Biochemist: The target is bacterial Ribonuclease 3.

Target sequence: MTDPAATGRVMEKLGYEFKDQGLLEQALTHSSYAFEEQGENLAGPLSRHYERLEYLGDAVLDLVVSDLLIRRFPEAPEGVLSRLRAGLVNSDRLSGLARELGLCEALRLGRGEETTGGRDKSSILAAAYEAVFGAVYLDGGFGAAFAAAATAFIKLIDAMSMSELLGDFKTPFQERVQARFRSTPHYRVIAEHGPDHDKSFEIEVWVDGRPWARGAGKSKKEAEQEAARKAMEQGEWE

Starting binder: SPPPGGASEPERREYKELLAMLIASAGHEGKTNEQLEAMFLEFLSVLRRGGDLDPDLEAVFRRRYDEAMAARARQ

Co-folded model of the target and the binder:
Amino acid sequence: MTDPAATGRVMEKLGYEFKDQGLLEQALTHSSYAFEEQGENLAGPLSRHYERLEYLGDAVLDLVVSDLLIRRFPEAPEGVLSRLRAGLVNSDRLSGLARELGLCEALRLGRGEETTGGRDKSSILAAAYEAVFGAVYLDGGFGAAFAAAATAFIKLIDAMSMSELLGDFKTPFQERVQARFRSTPHYRVIAEHGPDHDKSFEIEVWVDGRPWARGAGKSKKEAEQEAARKAMEQGEWE
Amino acid sequence: SPPPGGASEPERREYKELLAMLIASAGHEGKTNEQLEAMFLEFLSVLRRGGDLDPDLEAVFRRRYDEAMAARARQ
């Protein structure tokens, strides 16, 4: 059972009142809870958890953000729009938005997942955020989903720096690390995959002798930028 | 430190497209010549600090910026 006060706060923050509140409950239900709840029917294909709504919500949020970006930058080429969207609709970003909606408190988790800190896991929060918008879409249509999501994403788009627009995360990360820790980030290739003409790289960024984040890409430079992007969002700045 | 080798050819193409996008956007938003200059200098600064701005590429950007400013002056 979801906490009615927590789900009430979620609806208030969304600015959307569900006609079928069972959809919101489903969006807030992790599979661990659904399977523990069902007993002998754990293997049932129609478990009431957020994964199908997450599938739909991923497409819904991509469309909302694409709509916002194409209007904001009417002369931007497709490649730029795709890169900017990827930076806005990613697990780290969506988990932050989920926390702002109060999803940490509203999630239904099984006991095992609860005791391992699932309520604060970014992957679970990001998935639940997408599932909430899948639920809004099913309950109220795209117009409702757009209205509920647009303000947050407009704010993120308007706050993008020149570095973010240019896809340069390494420079601002280095500057912030120098300001806070008086050190310089170091990047290490930890894996390479594929043939020489179509390689992929995994790179880990280190600050003060500790690993902070990993990134992947088709070049070392691209993987470093992804690692820096993640470190900026997930770093131990405090 | 910046990556060796500067901007790749795909990156150079994207940066040229981004500058054109930013100049066009500034026009639609009614930005002053001062605001457009500040944007342009920040654009160069980010690329320079990131190691992606060599003298030939900078010359291309400055020429395009000068052309845009000349076009605005004729309005």
């Amino acid at each position: 059972m979801t906490d009615p006060a927590a789900t009430g706060r979620v609806m208030e923050k969304l600015g959307y009142e569900f006609k079928d509140q069972g959809l919101l409950e489903q969006a807030l239900t992790h599979s661990s809870y659904a399977f523990e709840e069902q007993g002998e029917n754990l293997a049932g294909p129609l478990s009431r958890h957020y994964e199908r709504l997450e599938y739909l919500g991923d497409a819904v949020l991509d469309l909302v953000v694409s709509d916002l970006l194409i209007r904001r930058f009417p002369e931007a080429p497709e490649g730029v729009l795709s890169r900017l969207r990827a930076g806005l609709v990613n697990s780290d970003r969506l988990s932050g938005l989920a926390r702002e909606l109060g999803l940490c408190e509203a999630l239904r988790l099984g006991r095992g997942e609860e005791t391992t800190g699932g309520r604060d896991k970014s992957s679970i929060l990001a998935a639940a955020y997408e599932a909430v918008f899948g639920a809004v879409y099913l309950d109220g249509g795209f117009g409702a989903a757009f209205a509920a999501a647009a303000t947050a994403f407009i704010k993120l788009i308007d706050a993008m720096s020149m570095s973010e627009l240019l896809g340069d995360f390494k420079t601002p990360f280095q500057e912030r690390v120098q300001a806070r820790f008086r050190s310089t980030p170091h990047y290490r290739v930890i894996a390479e995959h594929g043939p020489d003409h179509d390689k992929s790289f995994e790179i880990e960024v280190w600050v003060d002798g500790r690993p902070w984040a990993r990134g992947a890409g088709k070049s070392k430079k691209e993987a470093e930028q992804e690692a820096a992007r993640k470190a900026m969002e997930q770093g131990e700045w405090e | 430190s910046p990556p060796p080798g500067g901007a790749s050819e795909p990156e150079r193409r994207e940066y040229k497209e981004l500058l054109a996008m930013l100049i066009a956007s500034a026009g639609h938003e009614g930005k002053t010549n001062e605001q457009l200059e500040a944007m342009f200098l920040e654009f160069l600064s980010v690329l320079r600090r990131g190691g992606d701005l060599d003298p030939d590429l900078e010359a291309v950007f400055r020429r395009r910026y000068d052309e845009a400013m000349a076009a605005r002056a004729r309005q």

Structural biologist: All structures and binding effects here are computed predictions, not measurements.

Biochemist: Does the binder hold the target more tightly with p.Phe43Ser and p.Gly50Lys?

Structural biologist: Seemingly not; its predicted grip loosens greatly. In the binder's second helix, Phe43 rests against target Met162 and Leu166, while Gly50 only grazes target Asp168 and Thr171. The variant has no reliable placement. Losing a ring from that hydrophobic patch could be responsible, but so could adding lysine.

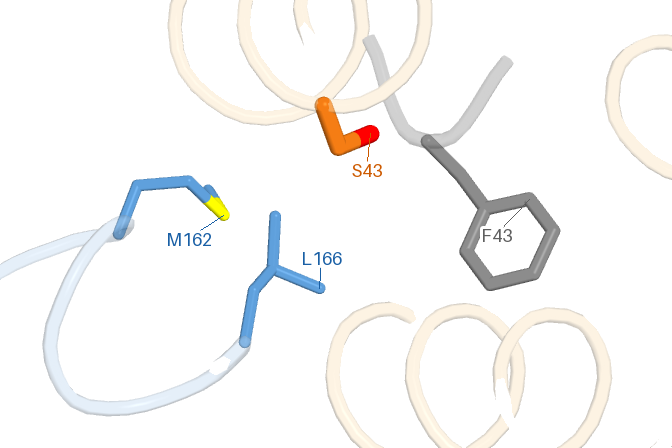
Binder p.Phe43Ser beside target Met162 and Leu166, with the old side chain gray, the new one orange and target residues blue. The close-ups each come from a single predicted structure, whose polar contacts are dashed; some don't hold up in repeat predictions, and the text doesn't count them.

Biochemist: Would it bind better or worse after p.Arg49Met?

Structural biologist: Far worse, the prediction says. Binder Arg49, in the second helix, forms a salt bridge with target Glu175. Uncharged methionine cannot, which may be why no convincing complex emerges.

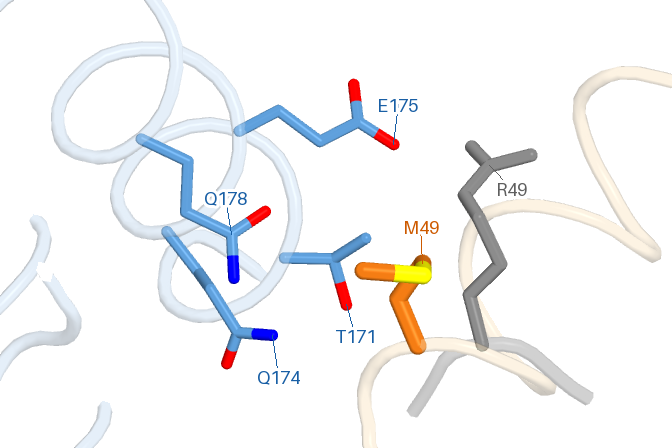
Binder p.Arg49Met near target Thr171, Gln174, Glu175 and Gln178.

Biochemist: What do p.Glu17Tyr and p.Met21Arg do to affinity?

Structural biologist: They lower predicted affinity sharply. In the binder's first helix, Glu17 lies against target Pro77, and Met21 against target Phe73 and Ala76. The variant's position is uncertain. Arginine's charge may suit those nonpolar neighbours poorly, though this round cannot separate the substitutions.

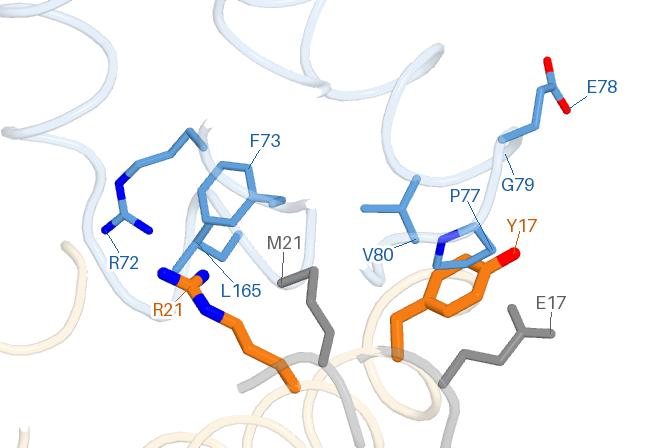
Binder p.Glu17Tyr and p.Met21Arg, overlaid on the earlier pose, near target Phe73, Pro77 and Val80.

Biochemist: Tell me if p.Ser25Thr compromises binding.

Structural biologist: Yes, predicted binding is severely compromised. Binder Ser25, in the first helix, just brushes target Arg72, and the threonine variant cannot be placed reliably. That faint contact doesn't explain so large an effect.

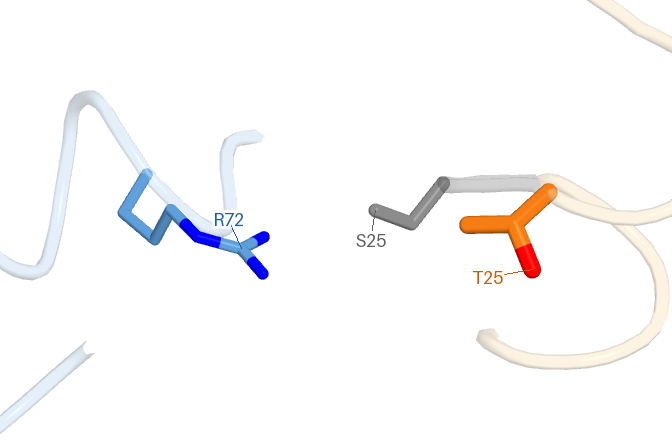
Binder p.Ser25Thr, overlaid on the earlier pose, beside target Arg72.

Biochemist: Are p.Glu17Leu and p.Glu29Trp likely to strengthen binding?

Structural biologist: No, they are expected to weaken it greatly. Binder Glu17 meets target Pro77, and binder Glu29 pairs with positively charged target Arg72. The variant lacks a dependable pose. Tryptophan cannot keep that salt bridge, a plausible cost, although the leucine may contribute.

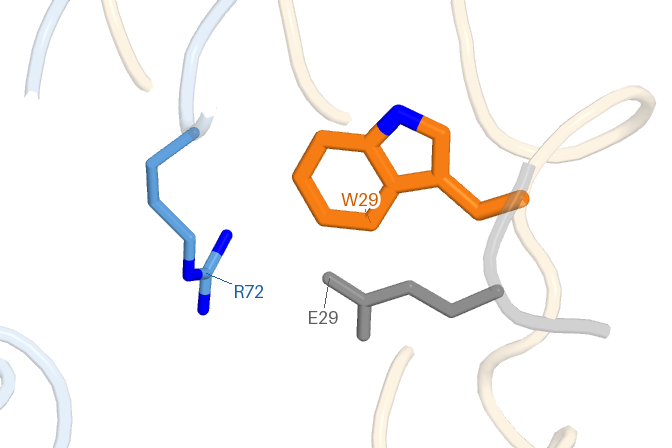
Binder p.Glu29Trp, overlaid on the earlier pose, beside target Arg72.

Biochemist: Does the p.Leu18Ile variant hold on more tightly?

Structural biologist: Seemingly yes; predicted binding improves, and it replaces the starting design as the running best. Both side chains reach from the first helix to target Val80 and Leu166. With the partners unchanged, isoleucine's shape may simply fit this hydrophobic surface better.

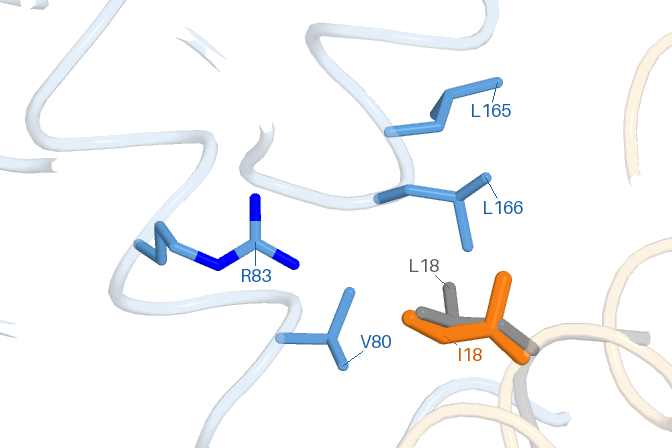
Binder p.Leu18Ile among target Val80, Arg83, Leu165 and Leu166.

Biochemist: Would binding be better or worse after p.Ser25Leu and p.His28Arg?

Structural biologist: Better, as modelled, and both carry forward. Binder Ser25 only skims target Arg72 and Phe73, whereas leucine settles against them. Binder His28 has no stable contact, but arginine lies against target Pro74 and forms a salt bridge with Glu75. The added packing, the charge pairing or both could help.

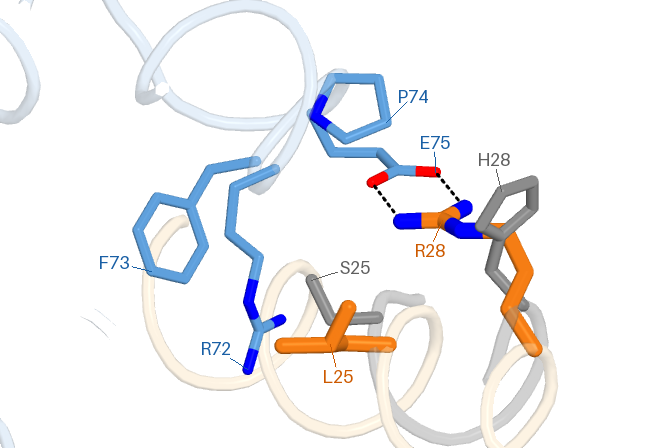
Binder p.Ser25Leu and p.His28Arg beside target Arg72, Phe73, Pro74 and Glu75.

Biochemist: What happens to affinity with p.Leu36Phe and p.Gly50Met?

Structural biologist: Predicted affinity rises, so both join the running best. Binder Met50 reaches target Leu166 and Asp168, where glycine has no lasting contact. Binder Arg49 gains a hydrogen bond to target Ser163 and a salt bridge with Asp168, though some packing elsewhere disappears. Neither residue at binder position 36 steadily touches the target, so any contribution there is presumably indirect.

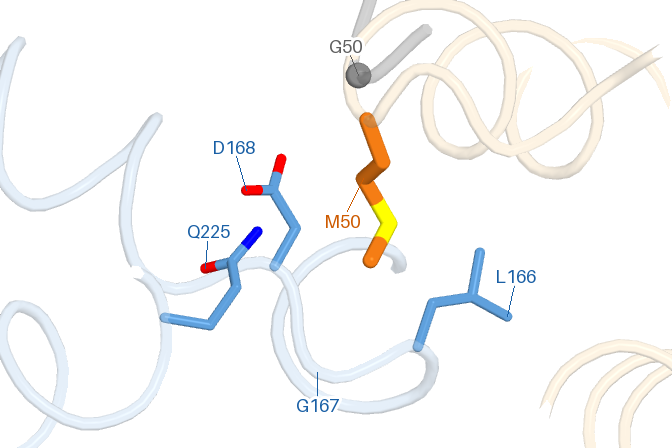
Binder p.Gly50Met near target Leu166, Gly167, Asp168 and Gln225.

Biochemist: Tell me whether p.Glu17Thr with p.Leu47Ser compromises binding.

Structural biologist: Yes, badly, in the prediction. Binder Thr17 still meets target Pro77, but Ser47 gives up most of leucine's contact with target Leu166, and binder Ile18 loses target Val80. A small polar residue may suit position 47 poorly, though its effect isn't isolated.

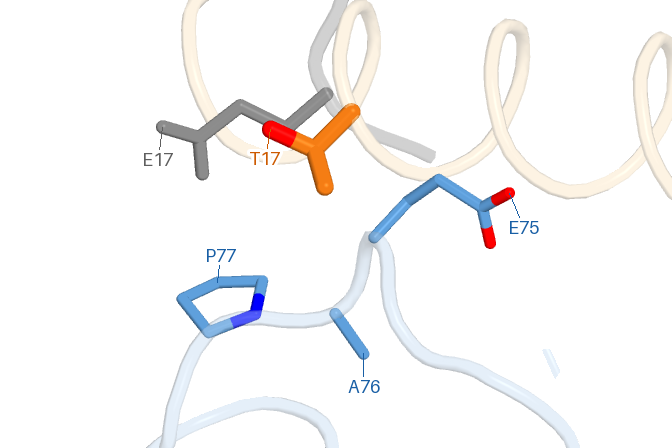
Binder p.Glu17Thr beside target Glu75, Ala76 and Pro77.

Biochemist: Is pairing p.Met21Ile with p.Phe43Tyr likely to strengthen binding?

Structural biologist: No, it is predicted to weaken it. Binder Ile21 keeps target Phe73 and Ala76 but loses Glu75, while binder Tyr43 retains target Met162 and Leu166. Binder Ile18 also loses target Val80. Isoleucine's shorter reach or tyrosine's hydroxyl in a greasy patch might be the cause.

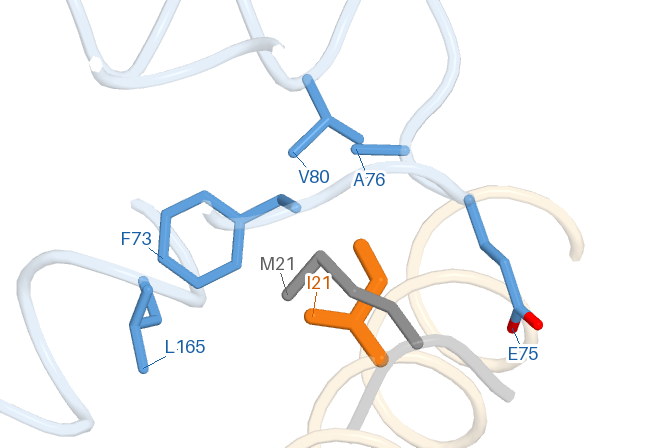
Binder p.Met21Ile near target Phe73, Glu75 and Ala76.

Biochemist: Does the binder grip more tightly with p.Leu22Ile and p.Glu29Asp?

Structural biologist: Seemingly not; its modelled grip stays similar, and neither is kept. Binder position 22 still touches target Met162, and position 29 still pairs with target Arg72. Preserving hydrophobicity and negative charge, respectively, appears sufficient despite some rearranged contacts nearby.

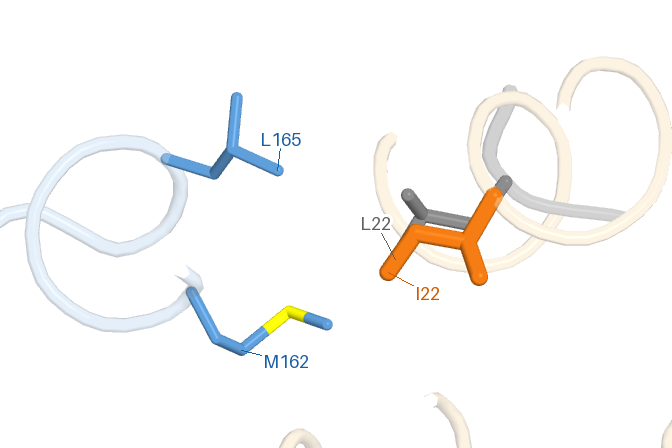
Binder p.Leu22Ile beside target Met162 and Leu165.

Biochemist: Would it bind better or worse after p.Gly27Ala and p.Leu47Val?

Structural biologist: Neither; predicted binding is similar, so the running best stands. Binder position 27 has no regular target partner either way. Binder Val47 scarcely reaches target Leu166, suggesting that leucine's contact is dispensable if a compact hydrophobic residue remains.

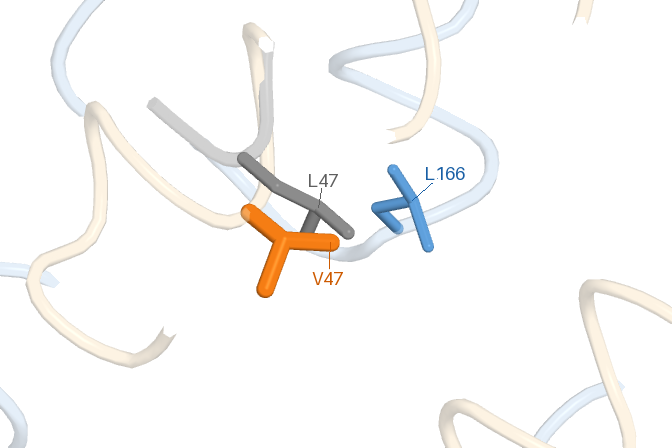
Binder p.Leu47Val beside target Leu166.

Biochemist: How do p.Tyr15Leu and p.Leu47Tyr affect affinity?

Structural biologist: They lower computed affinity. Both original residues lean on target Leu166; binder Leu15 still does, but Tyr47 hardly touches it. Since valine also loses that contact harmlessly, tyrosine's bulk or the missing ring at binder position 15 seems a likelier cause.

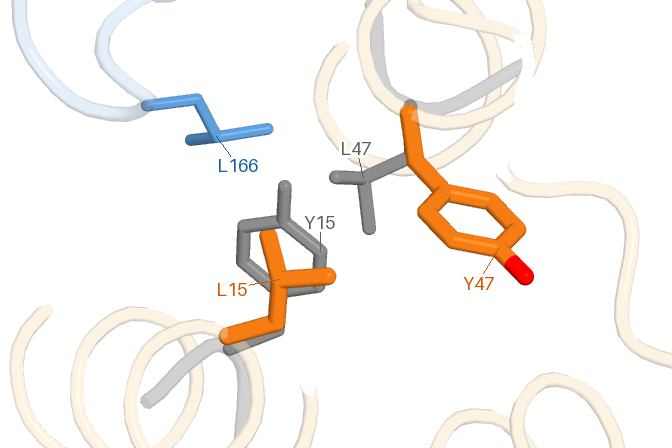
Binder p.Tyr15Leu and p.Leu47Tyr around target Leu166.

Biochemist: Tell me if p.Phe43Asp compromises binding.

Structural biologist: Yes, the predicted loss is large. The ring against target Met162 and Leu166 gives way to a short, charged side chain, and no trustworthy pose remains. This substitution comes alone, supporting a need for hydrophobic bulk here.

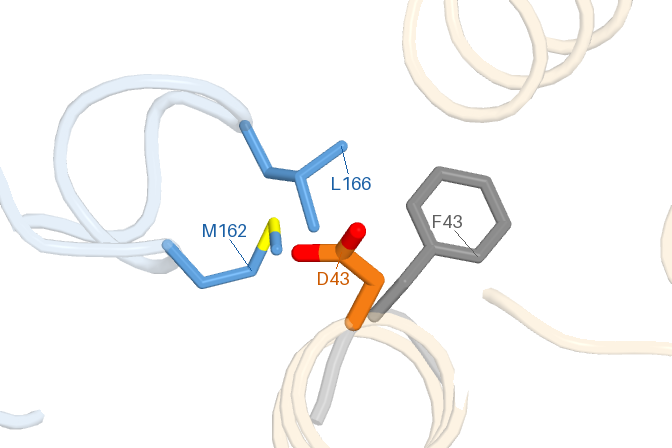
Binder p.Phe43Asp, overlaid on the earlier pose, near target Met162 and Leu166.

Biochemist: Are p.Ile18Thr and p.Arg49Ser likely to tighten binding?

Structural biologist: No, expected binding is far weaker. Binder position 18 loses target Val80 and Leu166, and position 49 loses target Ser163, Asp168 and Thr171. The binder shifts, and neither new residue finds a stable partner. Small polar side chains probably cannot replace the hydrophobic packing or the salt bridge.

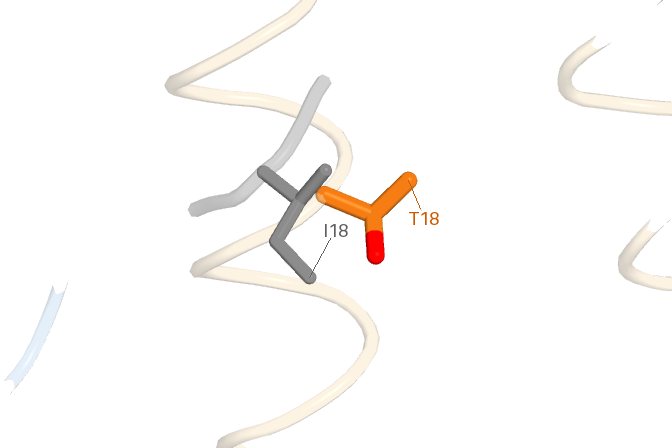
Binder p.Ile18Thr, with the old binder overlaid on the new pose and no target residue close enough to draw.

Biochemist: Does the p.Ala24Tyr variant hold the target more tightly?

Structural biologist: Seemingly not; its computed grip is much looser. Binder Ala24 sits against target Glu75, whereas tyrosine makes no consistent contact. Along the same helix, binder Glu14 loses its packing with target Val80, as does binder Leu25 with target Arg72. The ring is probably too large for this close approach.

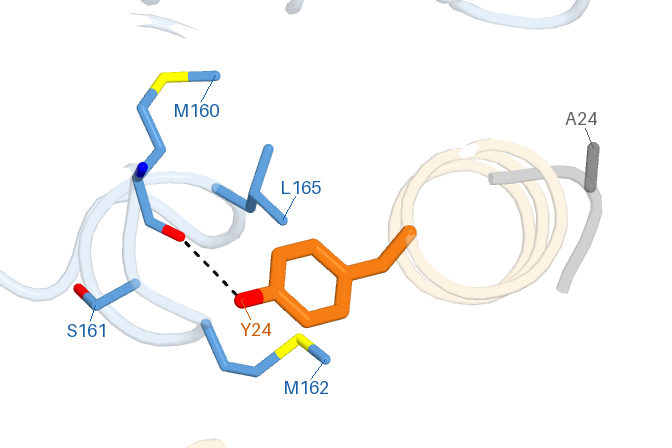
Binder p.Ala24Tyr, with the old binder overlaid on the new pose, near target Met160, Ser161, Met162 and Leu165.

Biochemist: Would binding be better or worse after p.Ile18Val and p.Glu42Arg?

Structural biologist: Worse, by the prediction. Binder Val18 keeps target Leu166 but loses Val80. Binder position 42 still touches target Met162, while binder Arg49 loses its salt bridge with target Asp168. The shorter side chain, the charge reversal or both may be responsible.

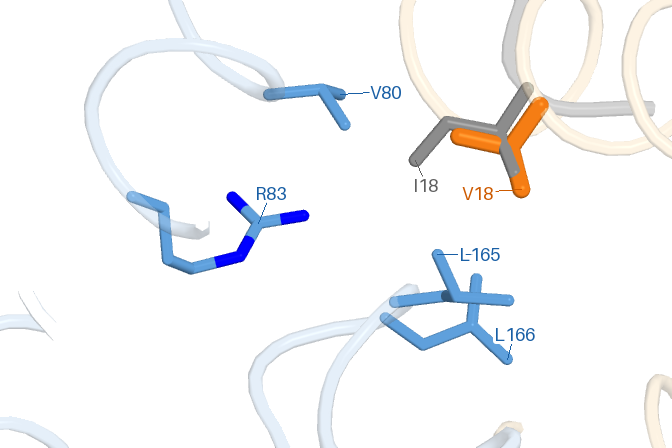
Binder p.Ile18Val among target Val80, Arg83, Leu165 and Leu166.

Biochemist: Which design ranks best overall?

Structural biologist: The one carrying p.Leu18Ile, p.Ser25Leu, p.His28Arg, p.Leu36Phe and p.Gly50Met. It is predicted to bind far better than the start, with a confidently modelled interface.

Its sequence: SPPPGGASEPERREYKEILAMLIALAGREGKTNEQFEAMFLEFLSVLRRMGDLDPDLEAVFRRRYDEAMAARARQ

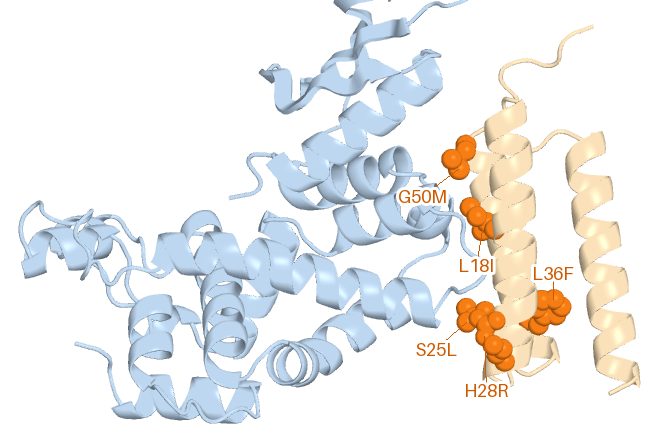
The whole complex, with the target pale blue, the binder pale orange and side chains differing from the start as orange spheres.

Biochemist: So what does this target want from a binder?

Structural biologist: The predictions favor hydrophobic side chains on two helices. Binder Ile18, Phe43 and Met50 cover the target surface around Val80, Met162 and Leu166, while binder Met21 and Leu25 meet target Phe73. Complementary charges surround them: binder Arg28 with target Glu75, an acidic residue at binder position 29 with target Arg72, and binder Arg49 with target Asp168.

On the binder, they also favor a small residue at 24 and aliphatic ones at 22 and 47. They argue against small polar or charged residues at 43 and against removing Arg49. Shrinking Ile18 or replacing Met21 also looks unfavorable, though that evidence comes from paired substitutions.